Client: Which surface of the target does this nanobody cover?

Consultant: The target is a 2Fe-2S iron-sulfur cluster binding domain-containing protein from Alphaproteobacteria. The nanobody covers a helical stretch bearing acidic and hydrophobic side chains, along with neighbouring loops. Structures and binding changes alike come from computation, not measurement.

Client: Here is the target sequence: MVQLHFIQPDGTRTSIEAEPGRSVMEVVQSNGIAGIVAECGGSMACATCHAFIDEATIEKIGRSSDMEDEMLDFAATPRRDNSRLTCQVTVTDALEGAEIEIPAEQH

And the starting nanobody, our first baseline: QVQLQESGGGLVQAGGSLRLSCKASGISVSKYLMTWYRQAPGKERELVALIISKRFTNTVDSVKGRFTISRDNVQNTVYLEMNNLKPEDTAVYYCNARAKYGRRDYWGQGTQVTVSS

Co-folded model of the target and the binder:
Amino acid sequence: MVQLHFIQPDGTRTSIEAEPGRSVMEVVQSNGIAGIVAECGGSMACATCHAFIDEATIEKIGRSSDMEDEMLDFAATPRRDNSRLTCQVTVTDALEGAEIEIPAEQH
Amino acid sequence: QVQLQESGGGLVQAGGSLRLSCKASGISVSKYLMTWYRQAPGKERELVALIISKRFTNTVDSVKGRFTISRDNVQNTVYLEMNNLKPEDTAVYYCNARAKYGRRDYWGQGTQVTVSS
């Protein structure tokens, strides 16, 4: 199990033990964490599963694909250098203790 | 003033085809994330297909292989080609344009598609 910390726009912190191999989007949805819409049901990258991953963790995980990078420009909350689409981020040991900030808007 | 106007809806028998059009004014469709949504009575609005470039289009699994999104930058129009239509495709179809960098998006008024068995 990998511990993830989700931070809401109001600062509320929710900690979840996540099974490796699932996407971060799937963890959010299966645990009822608000703020990730994922309108495409996780079957394609859409701009509604946007989140910010802490700087230490972002350095350990792989870069976004060209398609993810193009889509991030359309996220309702403007992208930052630490933005990812959470349907494209797989839970691995590299995410242990990660802090994942939920943006204010997805659409 | 930005406007999106959908057309091409109507009544069609199951197995039939329709092409929906979303003509834009006030924006260039080539600079926006263009999305088709649909909403059936009593259901939540759902994403159907999107296009941001010739390299990147997507459709949801329930319509994959049957629906194709495309655009014509000269006509400033986005299309949804719908083939092998089923009664469960019955809905109001909406066009949406989303700007880059967290700016507002725009909605059309919708066009009704009704698929009879």

Residues are numbered sequentially along each chain, with no antibody scheme, and all edits are to the binder.

Take R98->Q + G102->S, in CDR3. R98 rests against target F74 and H107, while G102 grazes target A75, A76 and P78. Is this mutant predicted to bind better?

Consultant: No, it is predicted to be worse. No reliable binding arrangement emerges, so there are no new contacts to explain why.

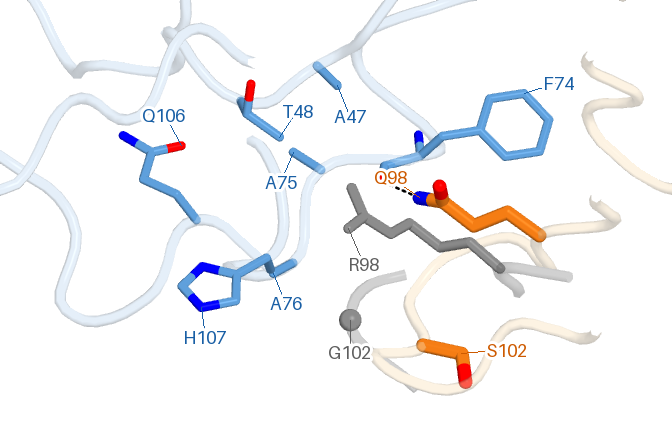
R98->Q + G102->S near target F74, A75, A76 and H107, with old side chains gray, new ones orange and target residues blue. The close-ups each come from a single predicted structure, whose polar contacts are dashed; the description keeps to bonds found in a majority of the models.

Client: Next is R98->L + Y101->L. Besides R98's contacts, Y101 lies against target D73 and shares a backbone-to-backbone hydrogen bond with it. What is the predicted effect?

Consultant: Neutral, so the baseline stays. L98 only brushes F74, while L101 keeps the bond and leans on target P78. That bond needs no particular side chain, which may explain the tolerance.

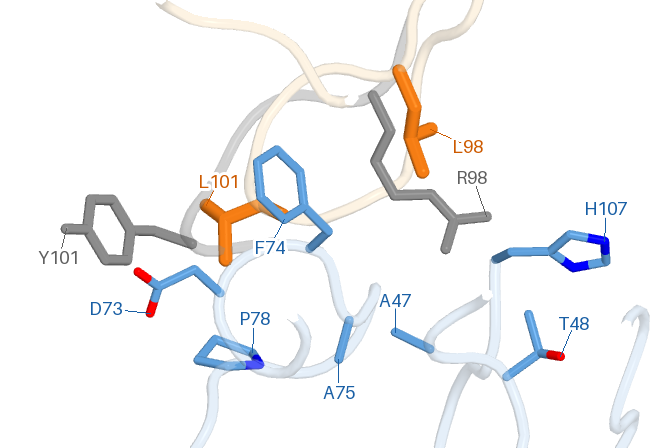
R98->L + Y101->L beside target D73, F74, P78 and H107.

Client: Any binding penalty from N58->E + A99->S? N58, in CDR2, skims target M44 and A45; A99, in CDR3, skims target F74.

Consultant: None is predicted, and no bonus either. The longer E58 reaches target M44 and M67, and S99 remains marginal. Placing a charge beside methionines may offset the added contact.

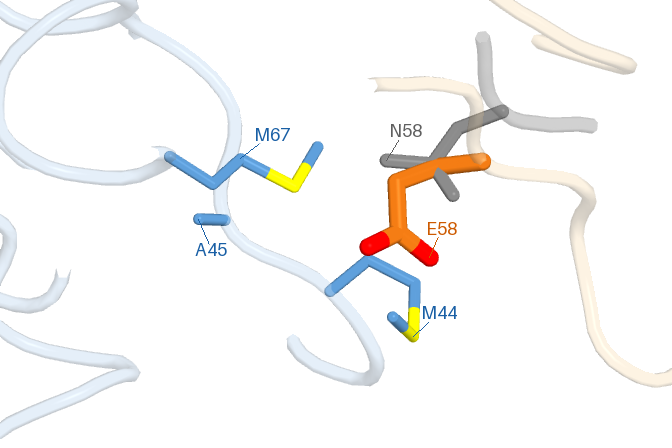
N58->E with target M44, A45 and M67.

Client: Now L50->S + I52->L, in CDR2. L50 touches target M71, and I52 touches target E70, M71 and F74. Is this worse than the baseline?

Consultant: No, it is predicted to be better, and becomes the baseline. S50 sits against target A45 and hydrogen-bonds to its backbone, L52 keeps the same partners, and framework V60 meets target C40. A small polar residue plausibly lets that target loop settle closer, though either edit could contribute.

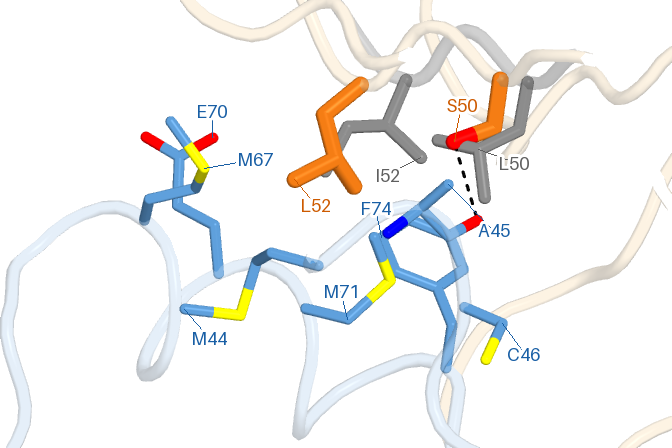
L50->S + I52->L among target A45, E70, M71 and F74.

Client: L33, in CDR1, now contacts target M71 and F74, and F56, in CDR2, covers target D66, M67 and E70. True or false: L33->W + F56->D would boost affinity.

Consultant: False; predicted affinity falls sharply, and the model finds no dependable placement. Tryptophan may be too bulky, and aspartate may be repelled by D66 and E70.

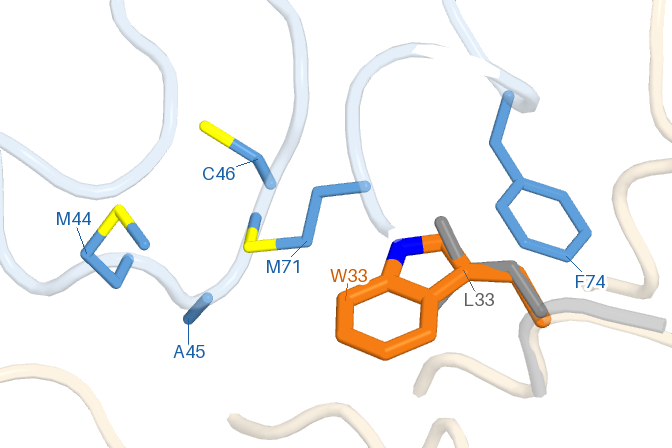
L33->W near target M71 and F74.

Client: Consider L33->V + Y101->L, replacing the leucine on target M71 and F74 and the tyrosine on target D73. Is this the better binder?

Consultant: No, it is predicted to be far worse, with no trustworthy docking. L101 is tolerated in the earlier pairing with L98, so suspicion falls on the shortened side chain at 33.

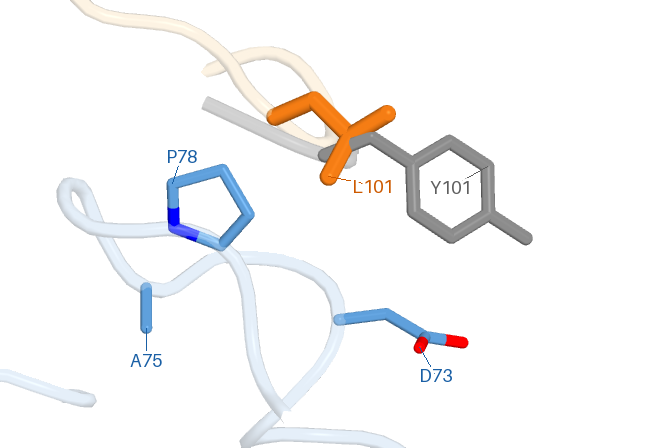
Y101->L near target D73, A75 and P78.

Client: What is the effect of L52->F + A99->L? L52 nestles against target E70, M71 and F74, which A99 just reaches.

Consultant: Negative, in the prediction. Both larger residues keep the same partners, so contacts don't explain the drop. Crowding is one possibility.

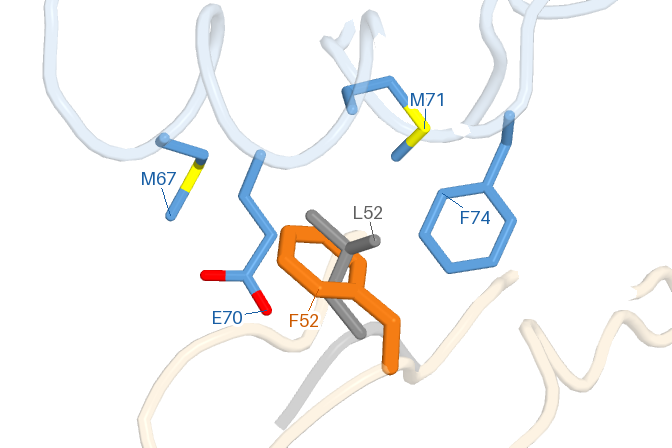
L52->F facing target E70, M71 and F74.

Client: S53, in CDR2, lightly touches target E70, and Y101 lies on target D73. Any penalty from S53->K + Y101->K?

Consultant: Yes, a penalty is predicted. K53 rests on E70 and K101 keeps the backbone bond, but neither forms a salt bridge. Packing on D73 goes, as does binder F56's contact with target D66. Nearby opposite charges apparently aren't enough.

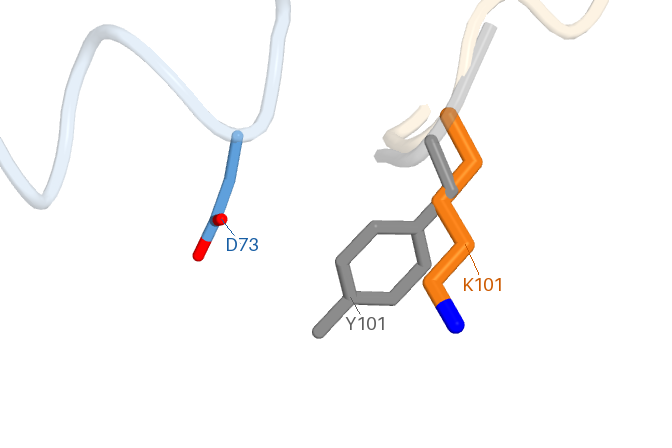
Y101->K beside target D73.

Client: Is R55->N + Y101->W worse than the baseline? R55, in CDR2, has no lasting target contact, while Y101 has its hold on target D73.

Consultant: No, they are predicted to be comparable. N55 stays uninvolved, and W101 keeps D73 while adding target R79. Binder F56 trades target D66 for M71. The larger ring seems to fit without paying off.

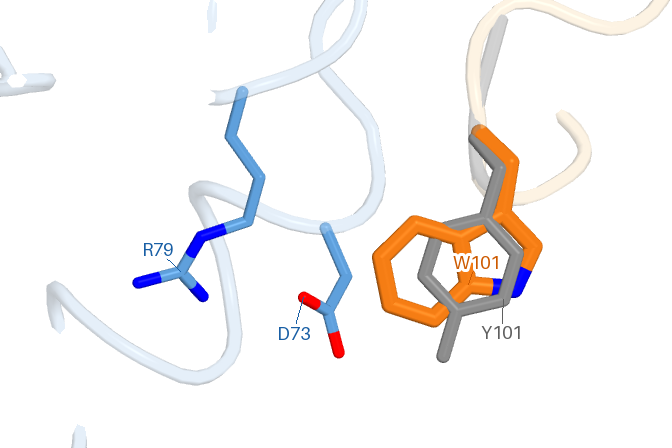
Y101->W with target D73 and R79.

Client: True or false: L52->Y + S53->Y would raise affinity. L52 touches target E70, M71 and F74, and S53 grazes E70.

Consultant: False; modelled affinity goes down. Y52 loses M71 and Y53 finds no stable partner. Binder F56 and V60 also let go of target D66 and C40, respectively. Both mutants with a ring at 52 fare worse, suggesting limited room.

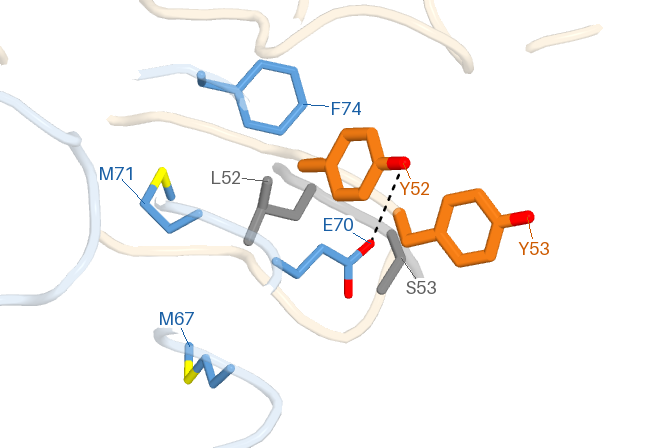
L52->Y + S53->Y near target E70, M71 and F74.

Client: Next, S50->L + Y101->G. S50 bonds to the backbone of target A45, and Y101 both bonds to and packs against target D73. Is this predicted to be better?

Consultant: No, worse is the prediction. G101 keeps only the backbone bond. L50 returns to target M71 and gives up A45, while binder L47, N58 and V60 lose links to target A45, M44 and C40, respectively. Leucine seems to hold that loop away.

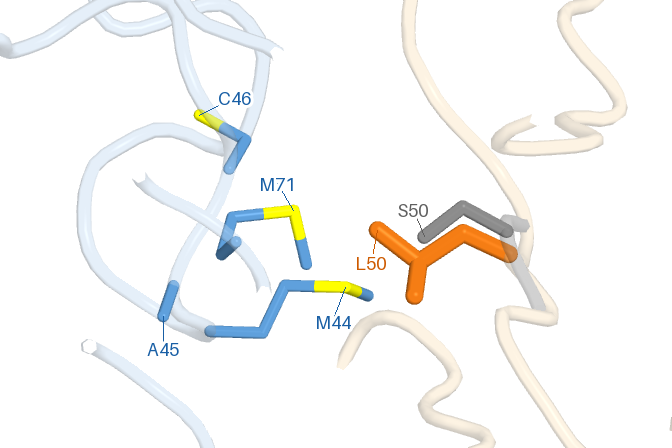
S50->L near target A45 and M71.

Client: And the effect of S53->P + Y101->G? S53 skims target E70, and the baseline's Y101 still rests on target D73.

Consultant: Positive, by prediction, making this the baseline. P53 packs against target E70 and F74, and binder K54 gains contact with E70, including a hydrogen bond from its own backbone, although F56 leaves E70. G101 keeps its bond. Proline may stiffen CDR2 in a useful shape. Since the previous mutant shares G101, its loss more likely stems from L50.

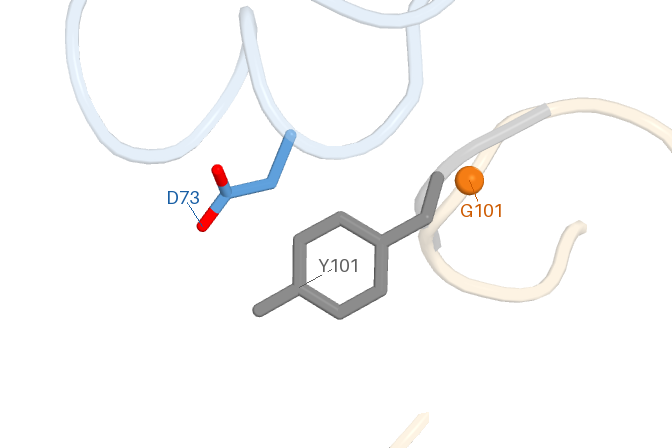
Y101->G beside target D73.

Client: Any penalty from S50->T + G101->V? These residues bond to the backbones of target A45 and D73, respectively.

Consultant: Yes, the model predicts one. T50 keeps its bond, but V101 loses its own and merely brushes target D73 and P78. Binder R98 leaves target F74, while K100 gains a salt bridge to D73. Valine's branching near the backbone may disturb a bond that the other residues tried at 101 can make.

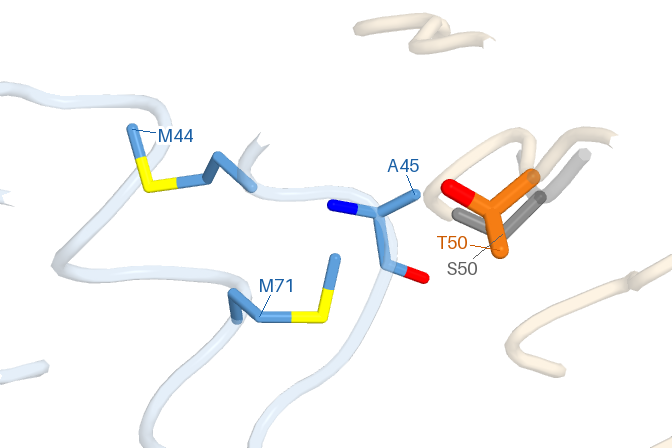
S50->T near target M44, A45 and M71.

Client: Is L33->V + F56->M worse than the baseline? L33 spans target M71 and F74, and F56 covers target D66 and M67.

Consultant: Yes, far worse in the prediction. M56 keeps both partners and adds target E70, but V33 no longer reaches M71. Binder L52 loses F74 and P53 loses E70, suggesting that L33 supports the neighbouring packing.

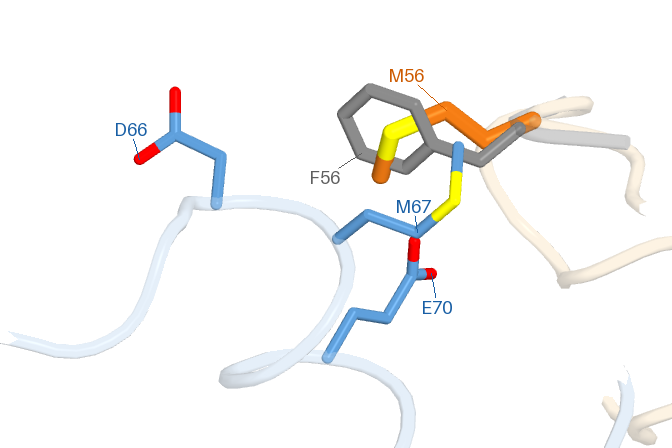
F56->M with target D66, M67 and E70.

Client: True or false: L33->I + K54->Q would boost affinity. L33 sits on target M71 and F74, and K54 touches and bonds to target E70.

Consultant: False; predicted affinity drops steeply. Both replacements keep their contacts, and binder K100 forms a salt bridge with target D73. Yet L52 again loses F74, and P53 loses E70. Leucine's exact shape may matter, though Q54 could share the blame.

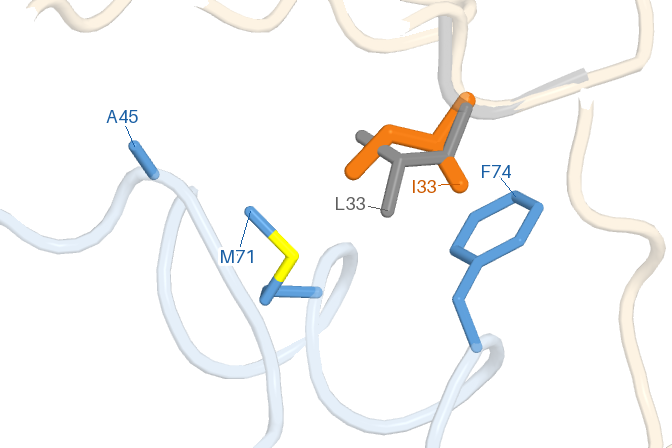
L33->I near target A45, M71 and F74.

Client: Is F56->Y + N58->G the better binder? F56 lies on target D66 and M67. N58 now contacts target M44 and A45, bonding to M44's backbone.

Consultant: Yes, it is predicted to be better and becomes the baseline. Y56 keeps the same partners. G58 gives up the bond and only skims the target, but binder T59 gains a hydrogen bond from its backbone to target S43. Glycine may allow a closer approach, and tyrosine may suit the partly polar site; their shares can't be separated.

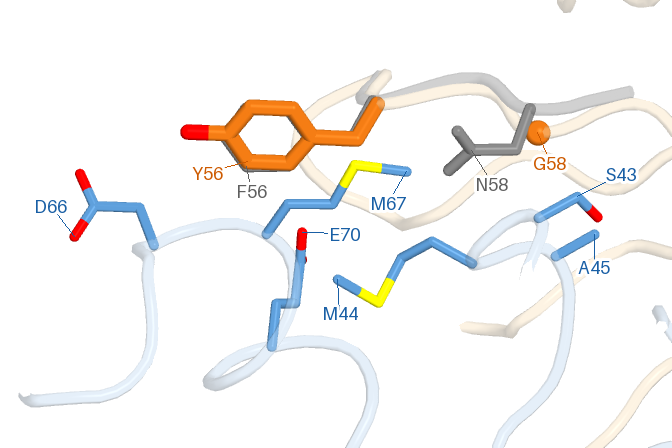
F56->Y + N58->G beside target S43, M44, A45, D66 and M67.

Client: What is the effect of L33->V + Y56->P? L33 contacts target M71 and F74, and Y56 contacts target D66 and M67.

Consultant: Strongly negative, as modelled. V33 loses M71, P56 scarcely reaches M67, and binder P53 loses target E70. Binder R55 moves onto D66 and M67, and K100 makes its salt bridge with target D73, but these apparently can't replace the lost packing.

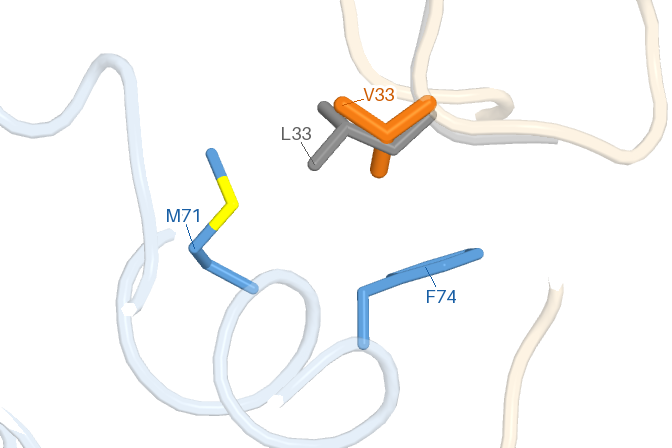
L33->V facing target M71 and F74.

Client: Any penalty from G58->D + K100->P? G58 brushes target S43, M44, A45 and M67, while K100, in CDR3, rests on target D73 and F74.

Consultant: Yes, a large predicted penalty. D58 presses on A45 and M67, and binder T59 loses its bond to S43. P100 keeps its partners. Aspartate may obstruct the close approach, or proline may strain CDR3.

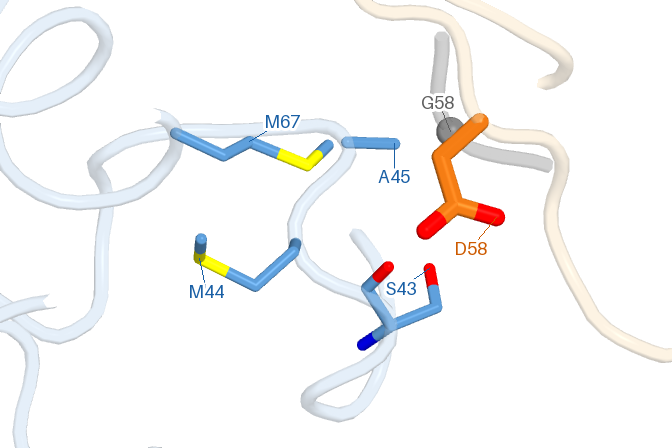
G58->D among target S43, M44, A45 and M67.

Client: Which design comes out best overall?

Consultant: The one carrying L50->S + I52->L + S53->P + F56->Y + N58->G + Y101->G. It has a confidently modelled interface and is predicted to bind far better than the start.

Its sequence is: QVQLQESGGGLVQAGGSLRLSCKASGISVSKYLMTWYRQAPGKERELVASILPKRYTGTVDSVKGRFTISRDNVQNTVYLEMNNLKPEDTAVYYCNARAKGGRRDYWGQGTQVTVSS

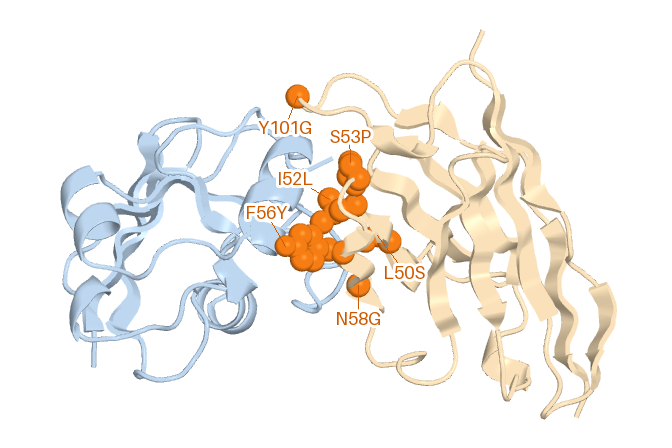
The whole final complex, with the target pale blue, the binder pale orange and side chains that differ from the start as orange spheres.

Client: So what does this target want from a binder?

Consultant: The predictions favor closely fitted aliphatic side chains around target M71 and F74: leucines at binder 33 and 52, with proline at 53. Tyrosine at 56 covers target D66 and M67, and R98 and K100 flank F74.

Along the target loop from E39 to A45, they favor small residues, serine at 50 and glycine at 58. Framework Y37 hydrogen-bonds to target E39, with L47 and V60 packing alongside.

They also favor hydrogen bonds from the binder's backbone: K54 to target E70, T59 to S43, G101 to D73 and G102 to A75. Glycine suffices at 101.

Above all, they argue against replacing L33, since every mutant that does so is predicted to be far worse. They also discourage rings at 52, leucine at 50, aspartate or proline at 56, and charges added merely to match the acidic surface. Because the edits come in pairs, each single-position preference remains an inference.